# Nanobody variants against a YcfA family protein

Target, a YcfA family protein: MGRLRVLSGREVCSILEQHGFQAVRQRGSHIAMQRQTDGGTVTVPVPNHPELKIGTLLSIIRQSGITRNAFEE

Starting nanobody, numbered sequentially along its chain: EVQLVESGGGLVQPGGSLRLSCAASGFTISDYLMSWVRQAPGKGLEWIGRIGTFGGTTYNPSLQSLVTISRDNSKNTLYLQMNSLRAEDTATYYCAREDADPYTQTYYWGQGTTVTVSS

Structure prediction before any mutation:
Amino acid sequence: MGRLRVLSGREVCSILEQHGFQAVRQRGSHIAMQRQTDGGTVTVPVPNHPELKIGTLLSIIRQSGITRNAFEE
Amino acid sequence: EVQLVESGGGLVQPGGSLRLSCAASGFTISDYLMSWVRQAPGKGLEWIGRIGTFGGTTYNPSLQSLVTISRDNSKNTLYLQMNSLRAEDTATYYCAREDADPYTQTYYWGQGTTVTVSS
């Protein structure tokens, strides 16, 4: 597996947008990113932080269903 | 009031490139989903792609290798870069802003700019 990029919440949201997500609300420090699929709606909360911890990024990758390499160097 | 003014169209040779602009006034483009759409002579509207509020883009799969959407927030301007143009890309190109209000579902459209791809 390649090395994950050091990413802000806003940069992660941009990557999610490239994969069909869009922001549907922002509450406090989190942005709710949502995509429609054949099986329903996928919603992923993204902390609006200047640098996401690696555990948070891995959780976003898992919830989004996007291949890990979209977030790698 | 909301206005969108497209420019940059014209005659271009097959294989050439062109960048279209869409100057927005009356709103901030980075607050909205912005799209490019085209209409070839005698055809219906064809969606090209969009840019989200965080700058992420999605494209019509049939066009994604030929087009790039970008914006310059300091100029409140949306761009469409088109490469490897073919005669079938001859069309009027429009930018659009999505209105998220579910009761109105209004798209704001420009007047369009015409691109002709011909020898």
């Amino acid at each position: 597996m390649g090395r994950l990029r050091v990413l802000s919440g806003r940069e992660v949201c941009s990557i999610l947008e490239q994969h069909g997500f869009q922001a549907v609300r922002q509450r406090g420090s989190h942005i709710a990113m949502q995509r429609q699929t054949d099986g329903g709606t996928v919603t992923v909360p993204v902390p609006n932080h200047p640098e996401l911890k690696i555990g948070t990024l891995l959780s976003i990758i898992r919830q989004s269903g996007i291949t890990r390499n979209a977030f790698e160097e | 009031e909301v206005q969108l003014v497209e420019s940059g169209g014209g005659l271009v040779q097959p294989g050439g490139s062109l960048r279209l602009s869409c100057a927005a006034s009356g709103f901030t483009i980075s607050d909205y989903l912005m799209s490019w759409v085209r209409q070839a002579p005698g055809k219906g509207l064809e969606w090209i792609g969009r840019i989200g509020t965080f700058g992420g883009t999605t494209y019509n799969p049939s066009l994604q290798s030929l087009v790039t959407i970008s914006r310059d927030n300091s100029k409140n301007t949306l761009y469409l870069q088109m490469n490897s143009l073919r005669a079938e890309d001859t069309a009027t190109y429009y930018c659009a802003r999505e209105d998220a209000d579910p009761y109105t579902q209004t798209y704001y459209w420009g007047q369009g700019t015409t691109v002709t791809v011909s020898s």

All structures and changes in binding described here are computed predictions, not measurements.

1. R50Q/F54L greatly reduces predicted binding. In the starting design, Phe54 of the binder's CDR2 loop rests against target Arg10, Cys13, Ser14 and Glu17 in a helix and Ile31 in a strand, while binder Arg50 only grazes target Gly20 and Phe21. The variant loses an aromatic ring and a positive charge and cannot be placed reliably on the target. This pair alone cannot show which loss matters.

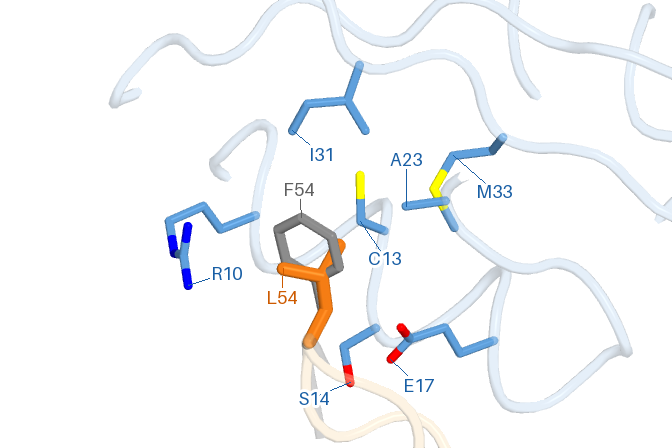
F54L is overlaid on the earlier pose near target Arg10, Cys13, Ser14, Glu17 and Ile31, with the old side chain gray, the new one orange and target residues blue. Throughout, dashed lines are the polar contacts of just the one model drawn; the description keeps to bonds found in a majority of the models.

2. With G56S, the modelled interaction gets much weaker. Binder Gly56, also in CDR2, makes backbone hydrogen bonds to target Ser14 and Glu17, and with serine no dependable complex emerges. Glycine probably allows a close approach or a backbone turn that even a small side chain disturbs.

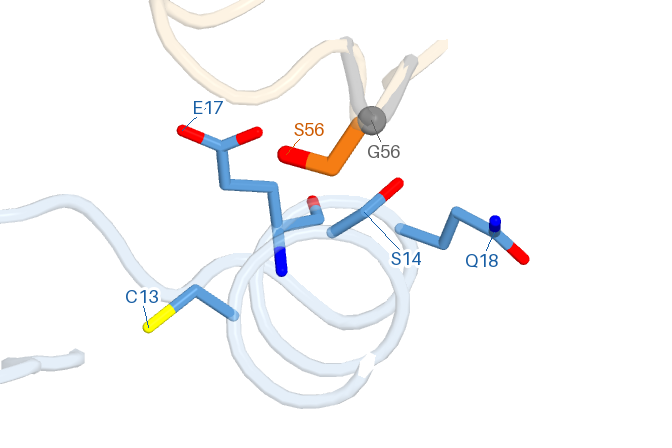
G56S is laid onto the earlier pose beside target Cys13, Ser14, Glu17 and Gln18.

3. L33V/T53I sharply reduces predicted binding. Binder Leu33 in CDR1 lightly touches target Gln22, and binder Thr53 in CDR2 has a backbone hydrogen bond to target Glu17. A bulkier, nonpolar isoleucine may sit poorly beside that acidic residue, but the variant's placement is uncertain and neither change is tested alone.

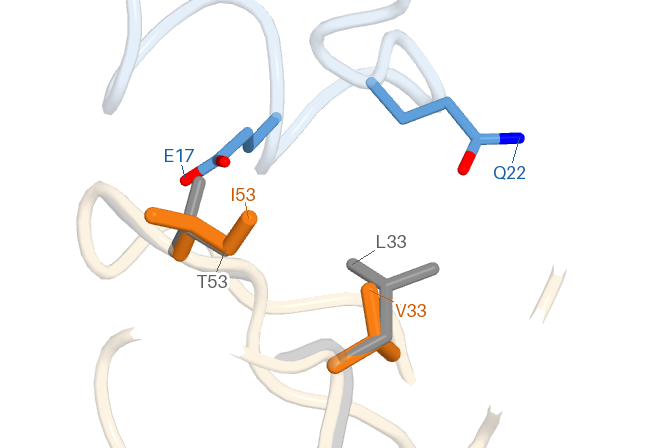
L33V/T53I is shown on the earlier pose with target Glu17 and Gln22.

4. G52E makes the modelled interaction far weaker. Binder Gly52 in CDR2 lies just within reach of target Glu17. The variant has no well-defined bound position, plausibly because glutamate adds bulk where there was no side chain and brings one negative charge toward another.

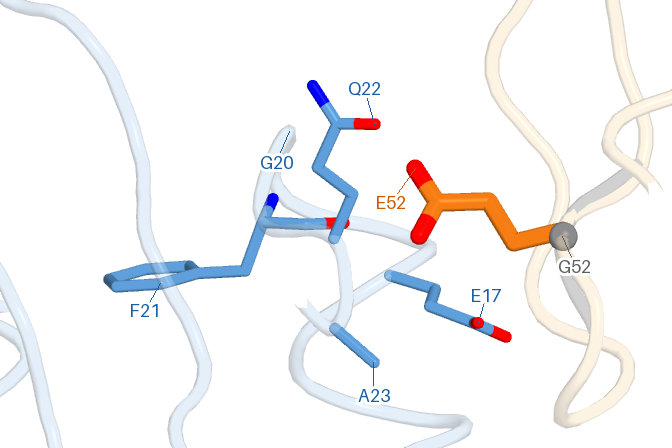
G52E is overlaid on the earlier pose near target Glu17, Gly20, Phe21 and Gln22.

5. Predicted binding is greatly reduced by F54D. The ring of binder Phe54 covers target Cys13, Ile31 and their neighbours, whereas the aspartate variant settles into no convincing complex. A short, charged side chain is costly to remove from water and is probably a poor cover for this partly nonpolar patch.

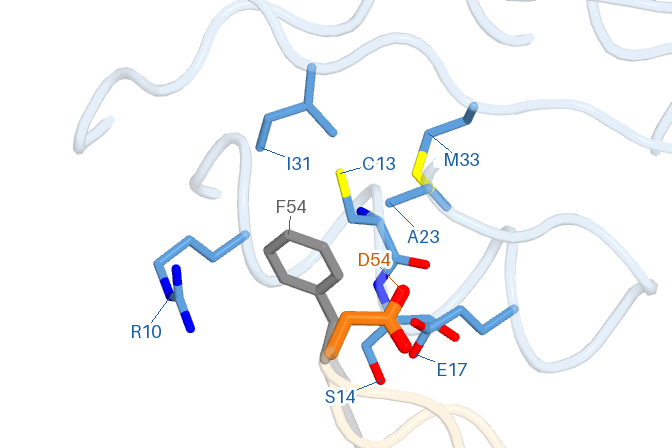
F54D appears on the earlier pose among target Arg10, Cys13, Ser14, Glu17 and Ile31.

6. F54W/G55Y leaves the modelled interaction much weaker. Binder Phe54 lies against the target helix, and binder Gly55 makes a backbone hydrogen bond to target Glu17. Enlarging both may overcrowd the loop, although the new contacts cannot be assigned and the two effects cannot be separated.

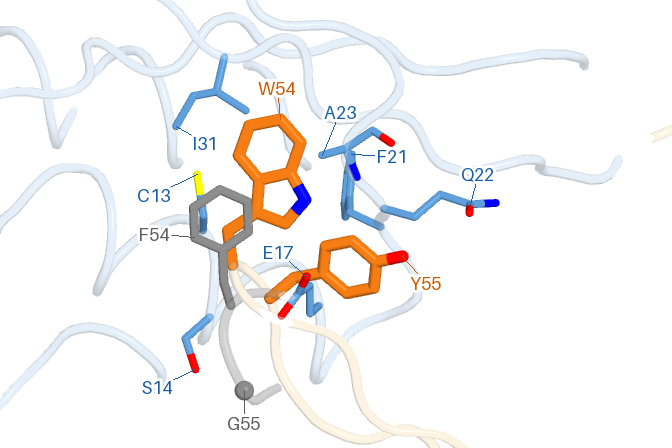
F54W/G55Y is laid onto the earlier pose near target Cys13, Ser14, Glu17 and Ile31.

7. F54L on its own greatly reduces predicted binding. Leucine keeps binder position 54 hydrophobic, yet yields no trustworthy fit against the target helix and Ile31. Hydrophobicity thus seems insufficient, and the patch may need the broad, flat face of phenylalanine. This change could account for the first variant's result, though R50Q may also have contributed.

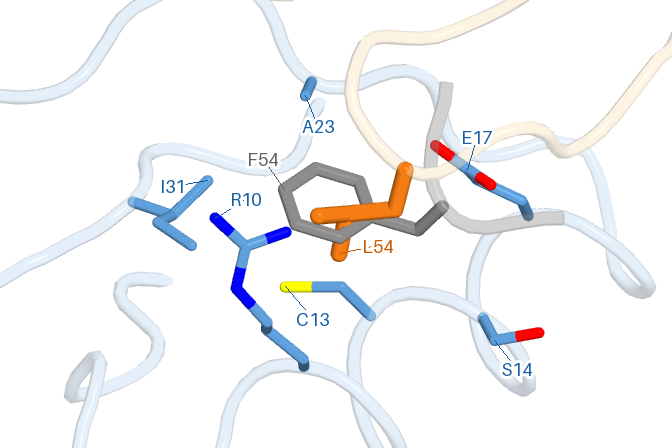
F54L is shown with target Arg10, Cys13, Ser14, Glu17 and Ile31.

8. With F54I, the modelled interaction again gets far weaker. No reliable arrangement replaces the contacts of binder Phe54. Isoleucine branches close to the backbone and, like leucine and aspartate, lacks a ring, which supports the inference that shape matters here.

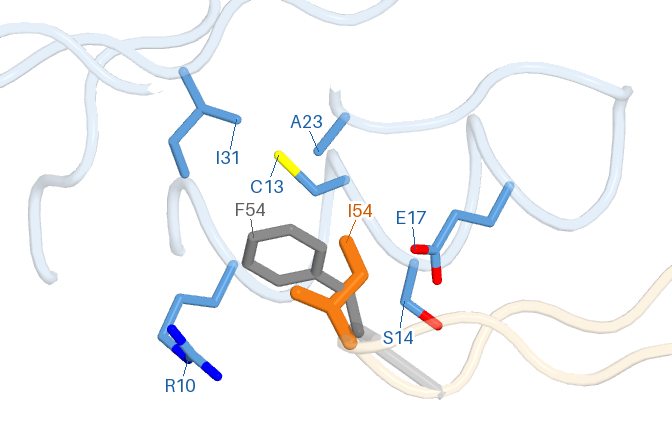
F54I is overlaid on the earlier pose among target Arg10, Cys13, Ser14, Glu17 and Ile31.

9. R50L reduces predicted binding by a wide margin. Binder Arg50 in CDR2 only brushes the target loop at Gly20 and Phe21, yet the leucine variant cannot be positioned with confidence. Such light contacts do not explain so large a loss. The starting sequence remains the best design so far.

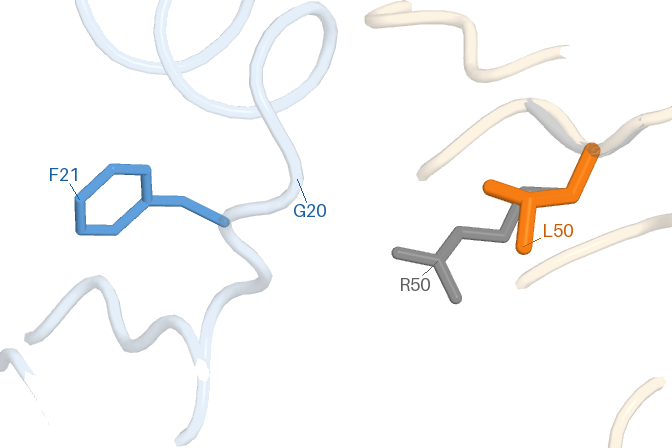
R50L is shown on the earlier pose beside target Gly20 and Phe21.

10. T58L greatly improves predicted binding. Binder Thr58 in CDR2 sits against target Gln18, whereas leucine only skims target Glu17, Gln18 and Gly20. Meanwhile, binder Arg50 gains hydrogen bonds to the backbone of target Glu17 and Phe21. Arginine is a good donor to backbone carbonyls, so the benefit may be indirect, through a small shift that brings it within reach. This variant becomes the best design so far.

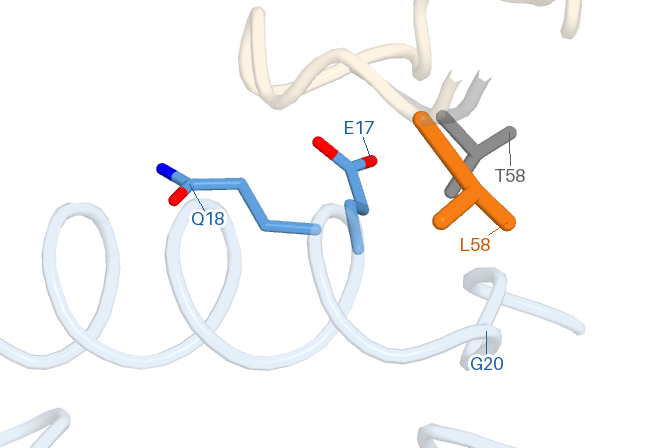
T58L is shown with target Glu17, Gln18 and Gly20.

11. Adding T57I/D101T makes the modelled interaction stronger. Binder position 57 in CDR2 grazes target Gln18 both before and after, and position 101 in CDR3 has no persistent target contact in either form. Binder Arg50 exchanges its hydrogen bond to the backbone of target Glu17 for one to that of Gly20. These contacts do not clearly explain the gain, and neither change can be credited alone. Both are carried forward.

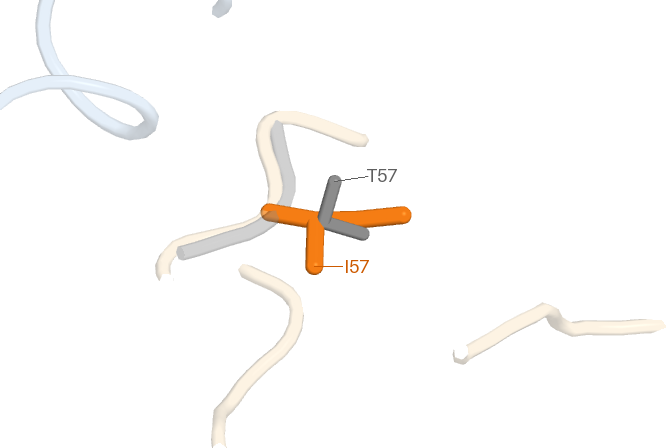
T57I is shown with no target residue close enough to be drawn.

12. Predicted binding is improved by L33T. In the best design so far, binder Leu33 leans on target Gln22, a strand residue. Threonine keeps that contact and adds a hydrogen bond, probably because its hydroxyl suits the glutamine amide as a hydrocarbon cannot. Binder Ala100 also comes to rest against Gln22, while binder Arg50 loses its bond to the backbone of target Phe21. L33T is kept.

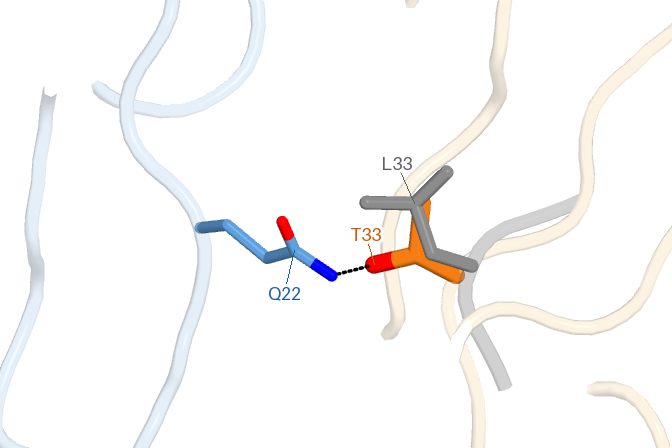
L33T is shown beside target Gln22.

13. With T101W, the modelled interaction gets weaker. In the best design so far, binder Thr101 makes only glancing contact with target Val24 and Gln34. Tryptophan presses against Val24, and binder Arg50 against target Gln22, but binder Pro102 loses its packing with Val24 and binder Thr33 its packing with Gln22. The large ring appears to gain its contact at the expense of better-fitting neighbours, and Thr101 stays.

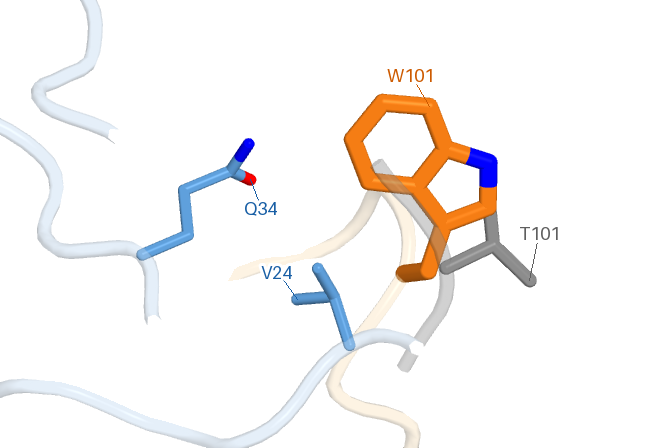
T101W is shown with target Val24 and Gln34.

14. E98Y reduces predicted binding. Binder Glu98 in CDR3 scarcely reaches target Gln22, whereas tyrosine lies against it, as binder Arg50 now does too. In exchange, binder Thr33 and Ala100 lose their packing with Gln22, and binder Gln105 loses its hydrogen bond to it. The ring probably displaces smaller groups that already suit this glutamine, so Glu98 is retained.

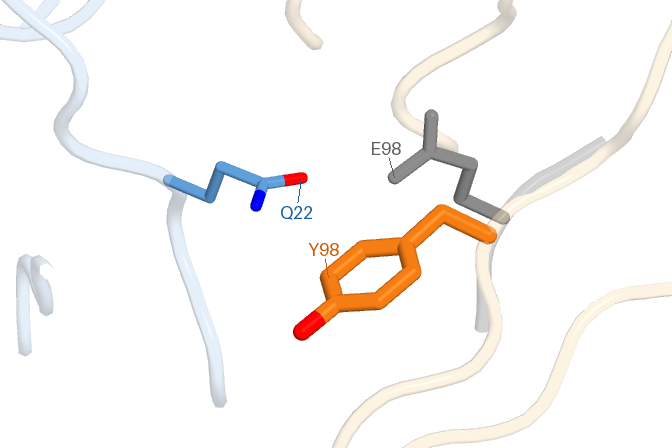
E98Y is shown next to target Gln22.

15. G56E/L58W makes the modelled interaction far weaker. Binder Gly56 has backbone hydrogen bonds to target Ser14 and Glu17, and binder Leu58 lightly touches the end of that helix. The variant gives no credible bound arrangement. Losing glycine is a likely cause, given G56S, but the added charge or the bulky tryptophan may contribute.

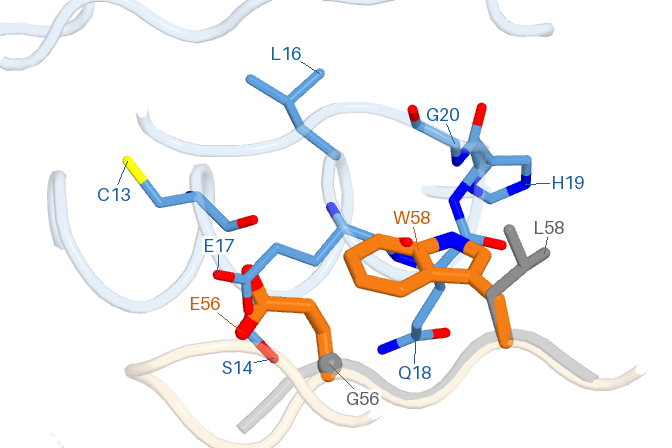
G56E/L58W is laid onto the earlier pose near target Ser14, Glu17, Gln18 and Gly20.

16. Predicted binding is sharply reduced with F54W/E98V. The pair alters binder Phe54 on the target helix and binder Glu98 near target Gln22, and the resulting contacts are uncertain. Both variants containing Trp54 fare badly, suggesting that its ring system is too large, but each carries a second change.

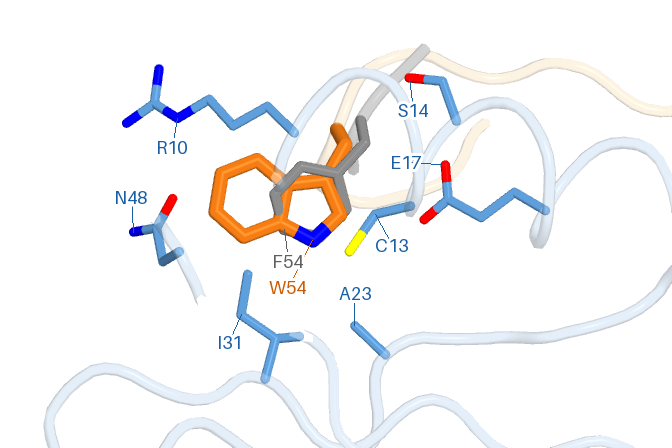
F54W is shown among target Arg10, Cys13, Ser14, Glu17 and Ile31.

17. With R50H/G56N, the modelled interaction gets much weaker. Histidine may be too short to reproduce the hydrogen bond from binder Arg50 to the backbone of target Gly20. Asparagine adds a side chain where binder Gly56 bonds to target Ser14 and Glu17. No clear binding geometry results, and either change could be responsible.

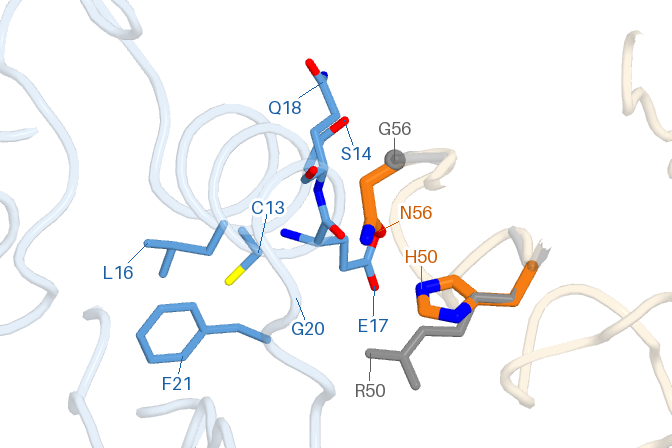
R50H/G56N is overlaid on the earlier pose near target Ser14, Glu17, Gly20 and Phe21.

The best design overall is variant 12, which carries L33T/T57I/T58L/D101T. Its predicted binding is greatly improved over the start, and its interface is modelled with confidence.

Final sequence: EVQLVESGGGLVQPGGSLRLSCAASGFTISDYTMSWVRQAPGKGLEWIGRIGTFGGILYNPSLQSLVTISRDNSKNTLYLQMNSLRAEDTATYYCAREDATPYTQTYYWGQGTTVTVSS

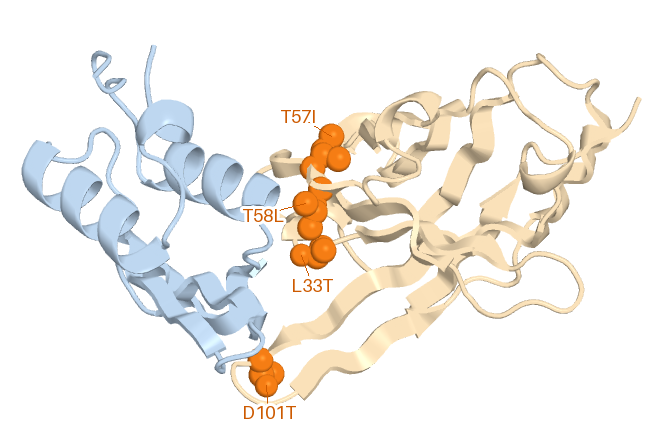
The whole final complex is shown with the target pale blue, the binder pale orange and the side chains that differ from the start as orange spheres.

Against this target, the predictions favor a CDR2 loop held close to the helix, with binder Thr53, Phe54, Gly55 and Gly56 making backbone hydrogen bonds to target Glu17, and Phe54 and Gly56 also to target Ser14. Single changes support phenylalanine at binder position 54, glycine at 52 and 56, and arginine at 50, whose long side chain reaches the backbone of target Gly20. Leucine is preferred to threonine at 58. The evidence for binder Thr53, Gly55, Ile57 and Thr101 over the residues exchanged with them in paired changes is less direct.

Along the target strand, the predictions favor modest side chains that share the surface: a small hydrogen-bonding threonine at binder position 33, joined by binder Ala100 and Gln105 around target Gln22, and binder Pro102 against target Val24. They disfavor aliphatic or acidic replacements for binder Phe54, side chains added at the CDR2 glycines, and large aromatics at binder positions 98 and 101, which make new contacts while costing existing ones.